# Redesigning a nanobody against YmfJ

The target is the uncharacterized protein YmfJ from Bacillus subtilis.

Target sequence: MSVLENWDSWKNFLGDRLNYAQDKGMSQDTITDLATEIGSYLANEVESKNEQEKVLADLWSVASKDEQHAIANMMVKLVENNSTH

Starting nanobody, numbered sequentially along its chain: QWQLVESGGGLVQAGGSLRLSCTASGFTLIPLLEGWYRQTAGNEREWVAFISGSDSTNYADSVKGRFTISRDNAKNTVYLQMNSLKPEDTAVYYCAAIPINEEGLSFYWGQGTPVTVSS

Predicted complex (target, then binder):
């Protein structure tokens, strides 16, 4: 099953990678860069599967690099609060 | 099958240089994150450097200015250039990668390459 089929699966996918990176001692700047790479990969290489992903991809496509980093940072915060903690 | 193979470790005098290589096989896409960790006896692995698929680089404070990470996509190889080496850089250096695929969510690790920096 694609992790992109629904918003919850997508958040779990991102959260798992970011939690692992945090457990391995990566800096917050590194974690944000990882999230930005995930966002760029999804926006450029993967078709959106739901309305939430479509909105994110559209925003990403018009965003500056600074704005992309801001979106990524917000997504990191979102998935930390939405994980099993 | 996915494998990371490190090379370039060895014994070097303080102030010297060494270049580590990590060659990936079995990956169909460039990993989202590829980098280096190191481990001294009795301690947890310490993050050293990371390079992203878009060549963004990050370094631990203890190695900034001395270590440089780079990638050669044609060879599926990531390098860690270590300059101005100090005895405290002595460790086993591990290559690590996070690929983008549906099969796994964990880091893939190499076997490690020992680096000894003598005074």
């Amino acid at each position: 099953m694609s992790v992109l089929e629904n918003w919850d699966s997508w958040k779990n996918f991102l959260g798992d990678r970011l939690n692992y990176a945090q457990d391995k001692g990566m800096s917050q700047d590194t974690i944000t860069d990882l999230a930005t790479e995930i966002g760029s990969y999804l926006a450029n290489e993967v078709e959106s599967k739901n309305e939430q992903e479509k909105v994110l991809a559209d925003l990403w496509s018009v965003a500056s690099k600074d704005e992309q980093h801001a979106i990524a940072n917000m997504m990191v915060k979102l998935v930390e609060n939405n994980s099993t903690h | 099958q996915w494998q990371l193979v490190e090379s370039g470790g060895g014994l070097v005098q303080a102030g010297g240089s060494l270049r580590l290589s990590c060659t990936a096989s079995g990956f169909t896409l460039i990993p989202l994150l590829e980098g280096w960790y190191r481990q001294t006896a009795g301690n947890e692995r310490e993050w050293v450097a990371f390079i992203s698929g878009s060549d963004s680089t990050n370094y631990a404070d203890s190695v900034k200015g001395r270590f440089t990470i780079s990638r050669d996509n044609a060879k599926n190889t990531v390098y860690l250039q270590m300059n101005s080496l100090k005895p405290e850089d002595t460790a086993v250096y591990y290559c690590a990668a996070i690929p983008i695929n549906e099969e796994g969510l964990s880091f893939y690790w190499g076997q490690g390459t020992p680096v000894t920096v003598s005074s």

All structures and binding outcomes here are computed predictions, with no experimental measurements behind them.

## Trial 1

The binder takes phenylalanine in place of Leu33 and tryptophan in place of Gly104, Ser106 and Phe107. By the score, it ties with the starting design, which remains the current lead. Neither has a reliable binding pose, so contacts cannot explain the result of enlarging these CDR1 and CDR3 side chains.

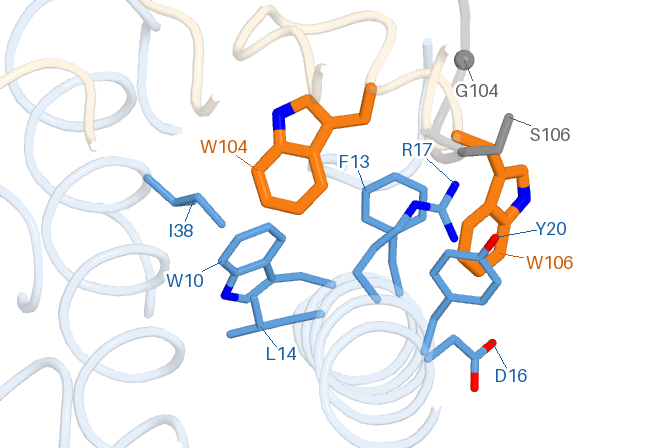
Trp104 and Trp106 near target Phe13, Arg17 and Tyr20, with the old binder overlaid on the new pose; old side chains are gray, new ones orange and target residues blue. Here and below, any dashes link polar atoms that lie close in one sampled model; a bond that most other predictions lack is treated as absent in the text.

## Trial 2

Arginine in place of Ser56 and leucine in place of Asn58 in CDR2, with aspartate in place of Ile98 in CDR3, are predicted to destabilize the complex. The binder's placement stays uncertain, leaving the cause unknown, and all three are dropped.

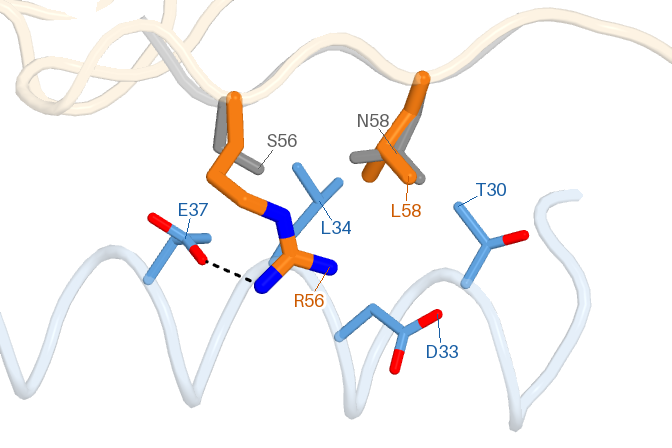
Leu58 and Arg56 near target Thr30, Asp33 and Glu37, with the old binder overlaid.

## Trial 3

Lysine in place of Leu32 in CDR1 joins aspartate in place of Pro99 and tyrosine in place of both Ile100 and Gly104 in CDR3. Predicted stability is about unchanged. There is still no trustworthy interface to interpret, and the current lead stays.

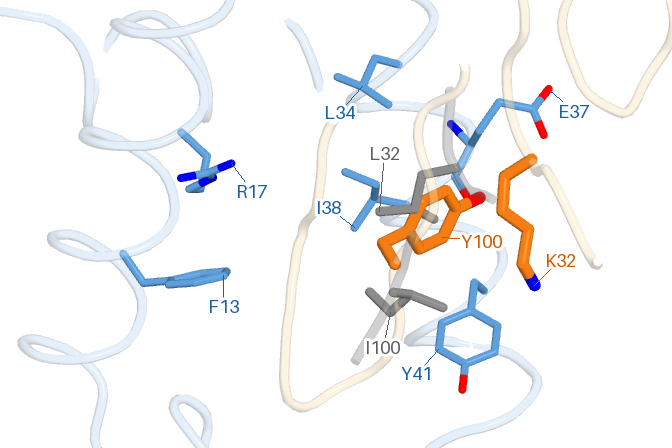
Tyr100 and Lys32 near target Phe13, Leu34 and Tyr41.

## Trial 4

Serine in place of Gly104 in CDR3 is inferior by the score and is discarded. Losing glycine restricts a loop's backbone, but without a dependable pose the reason remains open.

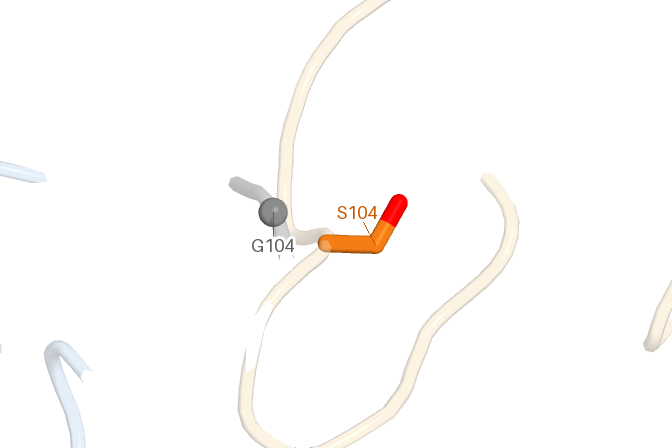
Ser104 with the old binder overlaid and no target residue close enough to draw.

## Trial 5

This trial puts serine in place of Gly53, arginine in place of Ser56, glycine in place of Pro99 and threonine in place of Ser106. The design is comparable by the score, so none is kept.

A defined pose does emerge. In CDR2, Ser53 hydrogen-bonds to target Glu37 through both backbone and side chain, while Arg56 lies against target Asp33 and His69 and forms a salt bridge with Asp66. The CDR3 replacements make no lasting contact.

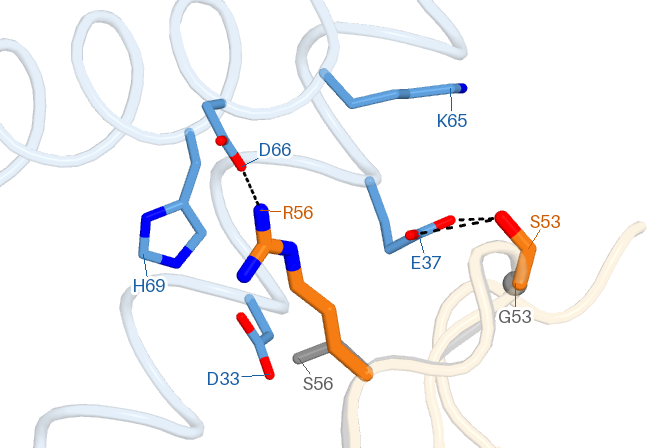
Arg56 and Ser53 near target Asp33, Glu37, Asp66 and His69, with the old binder overlaid.

## Trial 6

Alone, lysine in place of Leu32 leaves predicted stability about the same and is not adopted. The added CDR1 charge yields no credible pose to examine.

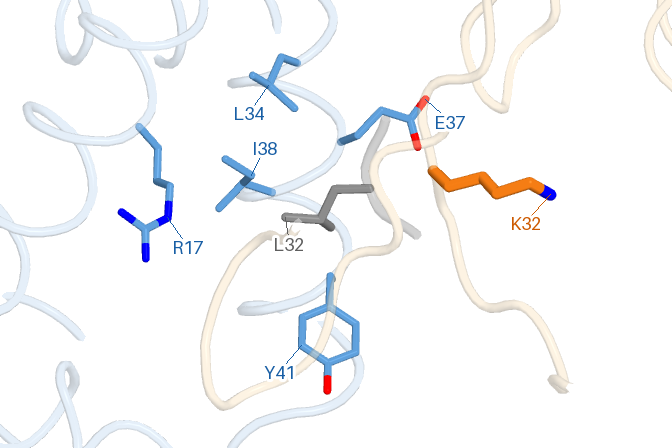
Lys32 near target Leu34, Glu37 and Ile38.

## Trial 7

Methionine in place of Leu33, glycine in place of Ser54 and arginine in place of Ser56 are predicted to stabilize the complex. This design becomes the current lead.

The binder now has a defined position. Met33 in CDR1 rests against target Asp33 and Leu34. In CDR2, the Gly54 backbone hydrogen-bonds to target Glu37, and Arg56 again meets target Asp33, His69 and Asp66. Flexible methionine may fit the helix surface, while arginine complements the acidic patch. No single replacement earns the credit, and Arg56 also appears in trials 2 and 5 without a gain.

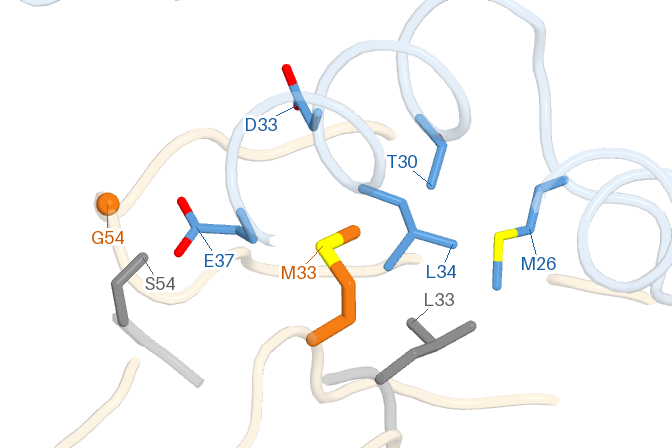
Met33 and Gly54 near target Asp33, Leu34 and Glu37.

## Trial 8

Lysine in place of Gly53 in CDR2 is superior by the score and joins the current lead. Glycine only grazes target Glu37, whereas lysine lies against it. Extra contact surface and a positive charge near an acidic residue plausibly help, although no salt bridge is modelled.

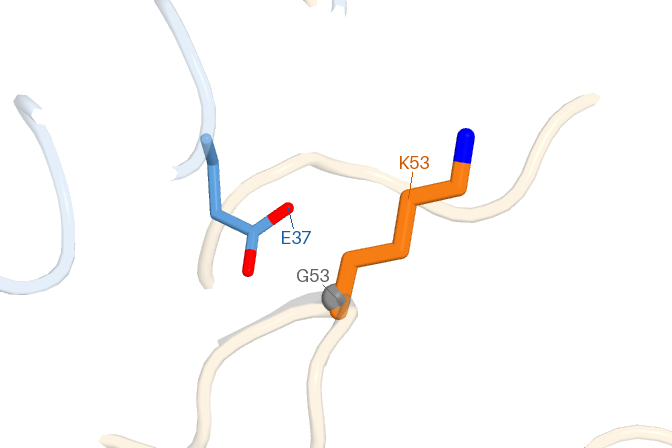
Lys53 beside target Glu37.

## Trial 9

With glycine in place of Asp55 in CDR2, predicted stability hardly moves, and the current lead stands. Neither residue steadily touches the target. Nearby, binder Arg56 switches its salt bridge from target Asp66 to Asp33, and binder Lys53 loses target Glu37, so gains and losses may cancel.

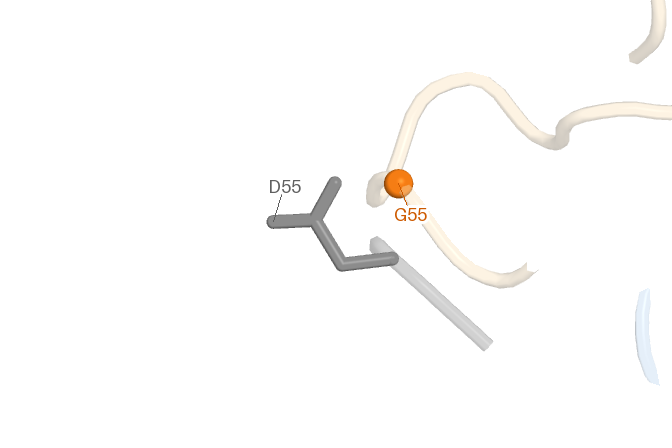
Gly55, with no target residue close enough to draw.

## Trial 10

The binder receives tyrosine in place of both Met33 and Arg56, phenylalanine in place of Ser52 and isoleucine in place of Lys53. The set is predicted to destabilize the complex greatly and is rejected.

The pose becomes unreliable. The old residues contact target Asp33, Glu37 and Asp66, among others, so removing positive charges and crowding this acidic surface with rings is a likely cause. Individual effects cannot be separated.

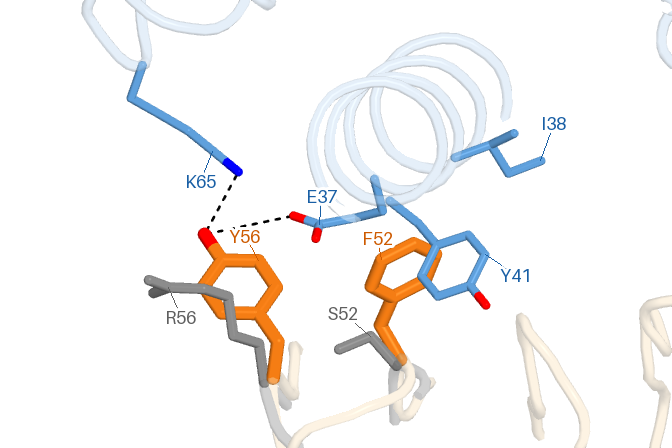
Tyr56 and Phe52 near target Glu37, Tyr41 and Lys65, with the old binder overlaid.

## Trial 11

Proline in place of Glu102 in CDR3 is neutral by the score and is set aside. Glutamate brushes target Met1 and Tyr41, while proline sits more fully against Met1. The backbone of binder Glu103 gains a hydrogen bond to target Arg17, but losses elsewhere, including the salt bridge to target Asp66, may offset it.

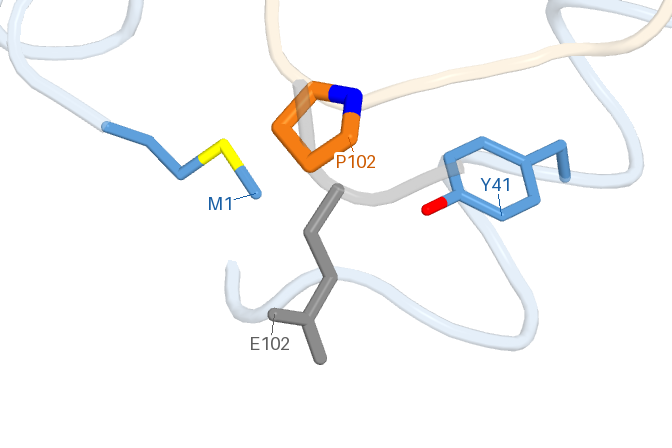
Pro102 near target Met1 and Tyr41.

## Trial 12

Tyrosine in place of Asn101 in CDR3 makes little predicted difference and is not retained. Both side chains merely skim target Tyr41, so the ring adds little direct contact. Elsewhere, some contacts form and others break.

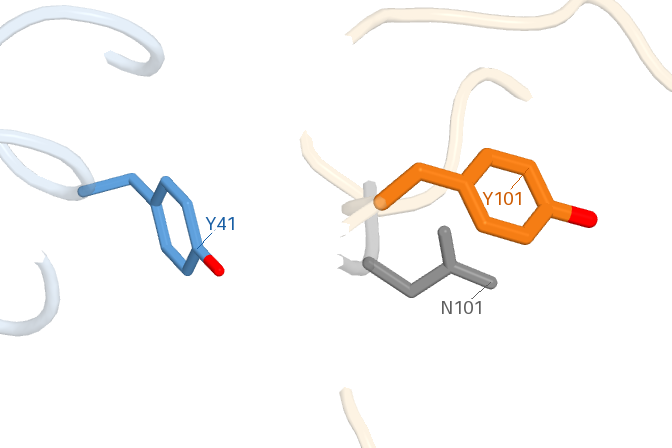
Tyr101 beside target Tyr41.

## Trial 13

Next come lysine in place of Leu32, isoleucine in place of Met33, glutamine in place of Asn58 and leucine in place of Asn101. The result is far inferior by the score and is abandoned.

No dependable pose survives. In the current lead, Leu32 lies against target Leu34, Glu37 and Ile38, and binder Asn58 hydrogen-bonds to target Asp33. A charge in that partly hydrophobic patch, or a longer amide at the hydrogen bond, could spoil the fit, though neither is isolated here.

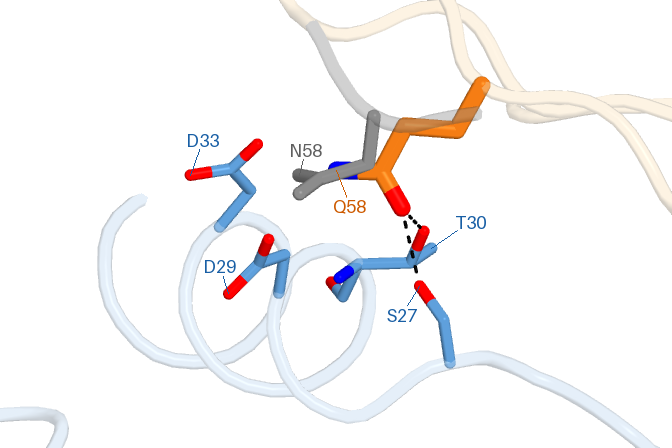
Gln58 near target Asp29, Thr30 and Asp33.

## Trial 14

Tyrosine in place of Leu29, threonine in place of Ile30 and serine in place of Gly104 leave the design level by the score, so the current lead is kept. The two CDR1 positions lack steady contact before and after, and Ser104 only just reaches target Arg17. Their peripheral location may explain the small effect.

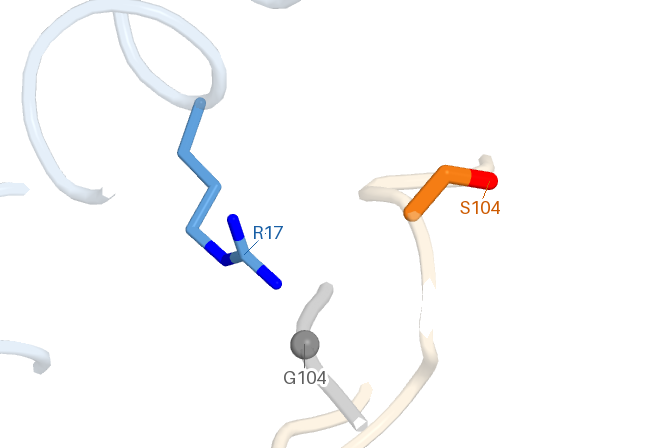
Ser104 near target Arg17, with the old binder overlaid.

## Trial 15

Isoleucine in place of Phe50, histidine in place of Lys53, lysine in place of Asn58 and methionine in place of Ile100 are predicted to destabilize the complex severely. None is carried forward.

The binder's placement becomes uncertain. Every replaced residue has a target partner in the current lead: Phe50 has Met26 and Thr30, Lys53 has Glu37, Asn58 has Asp33 and its neighbours, and Ile100 has Tyr41. Disturbing them together probably removes too much support.

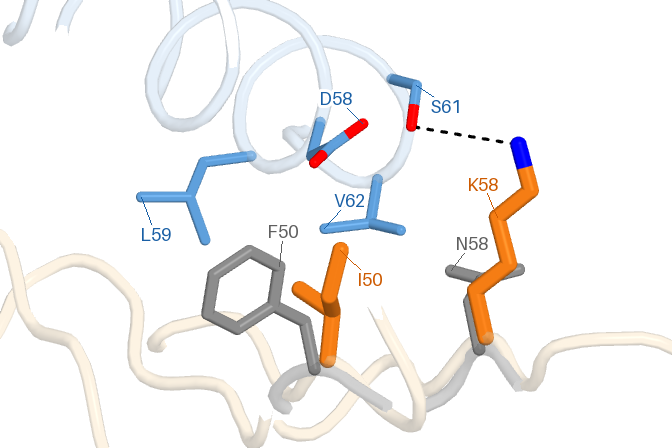
Lys58 and Ile50 near target Asp58, Leu59 and Val62, with the old binder overlaid.

## Trial 16

This trial combines threonine in place of Ile30, isoleucine in place of Thr57, proline in place of Glu102 and serine in place of Gly104. It is superior by the score and becomes the current lead.

Where Glu102 makes only glancing contacts, Pro102 meets target Phe13, and its backbone hydrogen-bonds to target Arg17. Ser104 grazes that arginine, while binder Thr30 and Ile57 have no steady partner. Proline alone is neutral in trial 11, so the replacements may cooperate to seat CDR3, although Ile57 is never tested separately.

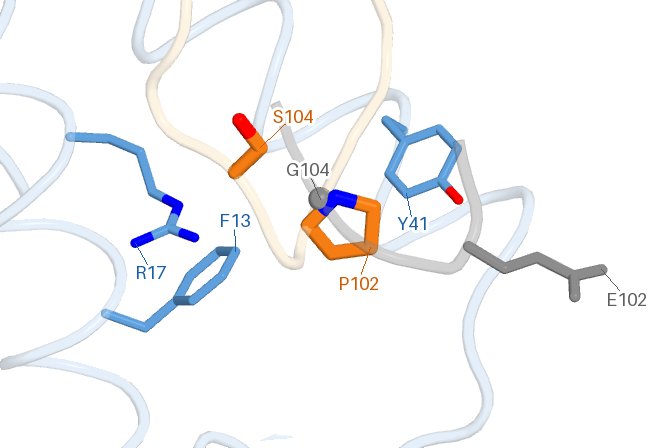
Pro102 and Ser104 near target Phe13, Arg17 and Tyr41, with the old binder overlaid.

## Trial 17

Arginine in place of Lys53, tyrosine in place of Asn58, tryptophan in place of Pro102 and aspartate in place of Leu105 are predicted to destabilize the complex slightly. The current lead stays.

Arg53 and Tyr58 preserve their predecessors' contacts, and Trp102 additionally reaches target Met1, Tyr41, Leu42 and Val46. However, Asp105 largely gives up leucine's packing against target Asp16, Arg17 and Tyr20. That loss may outweigh the tryptophan's added surface.

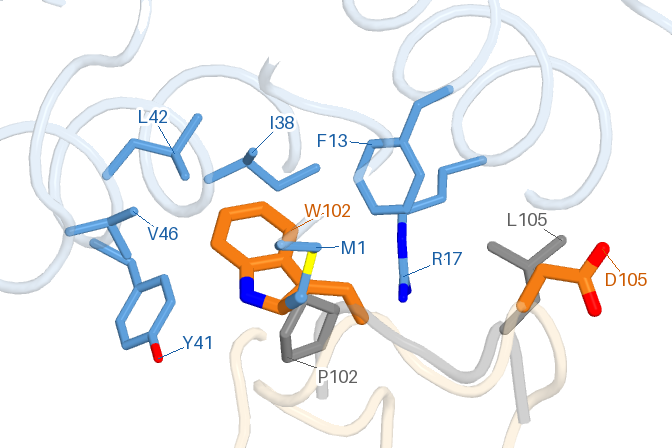
Trp102 and Asp105 near target Phe13, Arg17 and Tyr41.

## Trial 18

Isoleucine in place of Pro31 in CDR1 is predicted to stabilize the complex greatly and is kept.

Neither residue holds a target contact, so the effect appears indirect. Its neighbours gain partners: binder Thr30 meets target Tyr41, Leu32 regains target Ile38, and Met33 reaches target Thr30. Removing proline's backbone constraint may let the loop settle against the target. The gain comes even though binder Lys53 loses target Glu37 and binder Pro102 loses target Phe13.

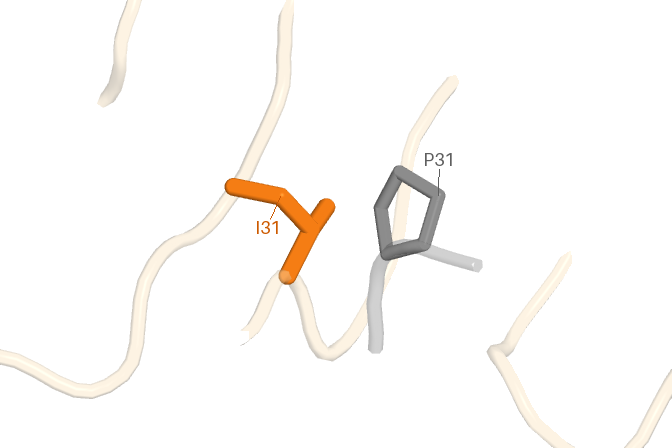
Ile31, with no target residue close enough to draw.

## What YmfJ wants from a binder

The trial 18 design is the best overall, far superior to the start by the score and with a confidently predicted interface. It carries the replacements from trials 7, 8, 16 and 18.

Final sequence: QWQLVESGGGLVQAGGSLRLSCTASGFTLTILMEGWYRQTAGNEREWVAFISKGDRINYADSVKGRFTISRDNAKNTVYLQMNSLKPEDTAVYYCAAIPINPESLSFYWGQGTPVTVSS

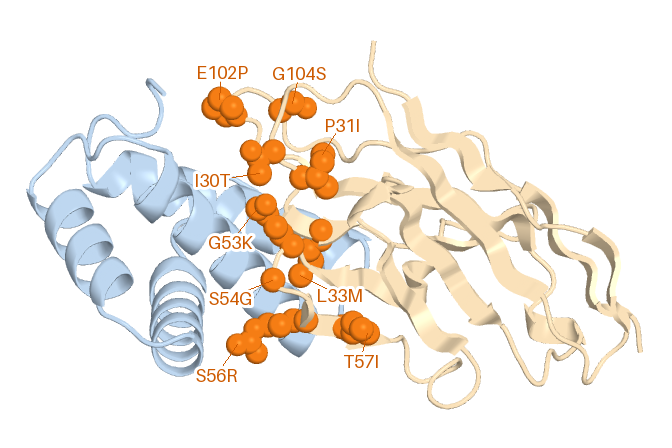
The final complex, with the target pale blue, the binder pale orange and side chains that differ from the start as orange spheres.

The predictions favor a hydrophobic centre, with binder Leu32, Met33, Trp47, Phe50 and Ile98 covering target Met26, Thr30, Leu34 and Ile38. Nonpolar CDR3 side chains extend it, Ile100 against target Phe13 and Tyr41, and Leu105 and Phe107 against target Tyr20.

At the acidic patch, they favor small or polar residues: binder Ser52 and Gly54 hydrogen-bond to target Glu37, and binder Asn58 to target Asp33, with the binder's positive Lys53 and Arg56 nearby. Elsewhere, the backbone of binder Asn101 and Pro102 engages target Arg17, and framework Tyr37 bonds to the backbone of target Lys24. Loop shape seems to matter too, since isoleucine is preferred to proline at binder position 31 without steadily touching the target.

Although the evidence comes from combined replacements, the predictions argue against bulky rings at binder positions 52 and 56, charges at 32 and 105, and exchanging several central contact residues at once.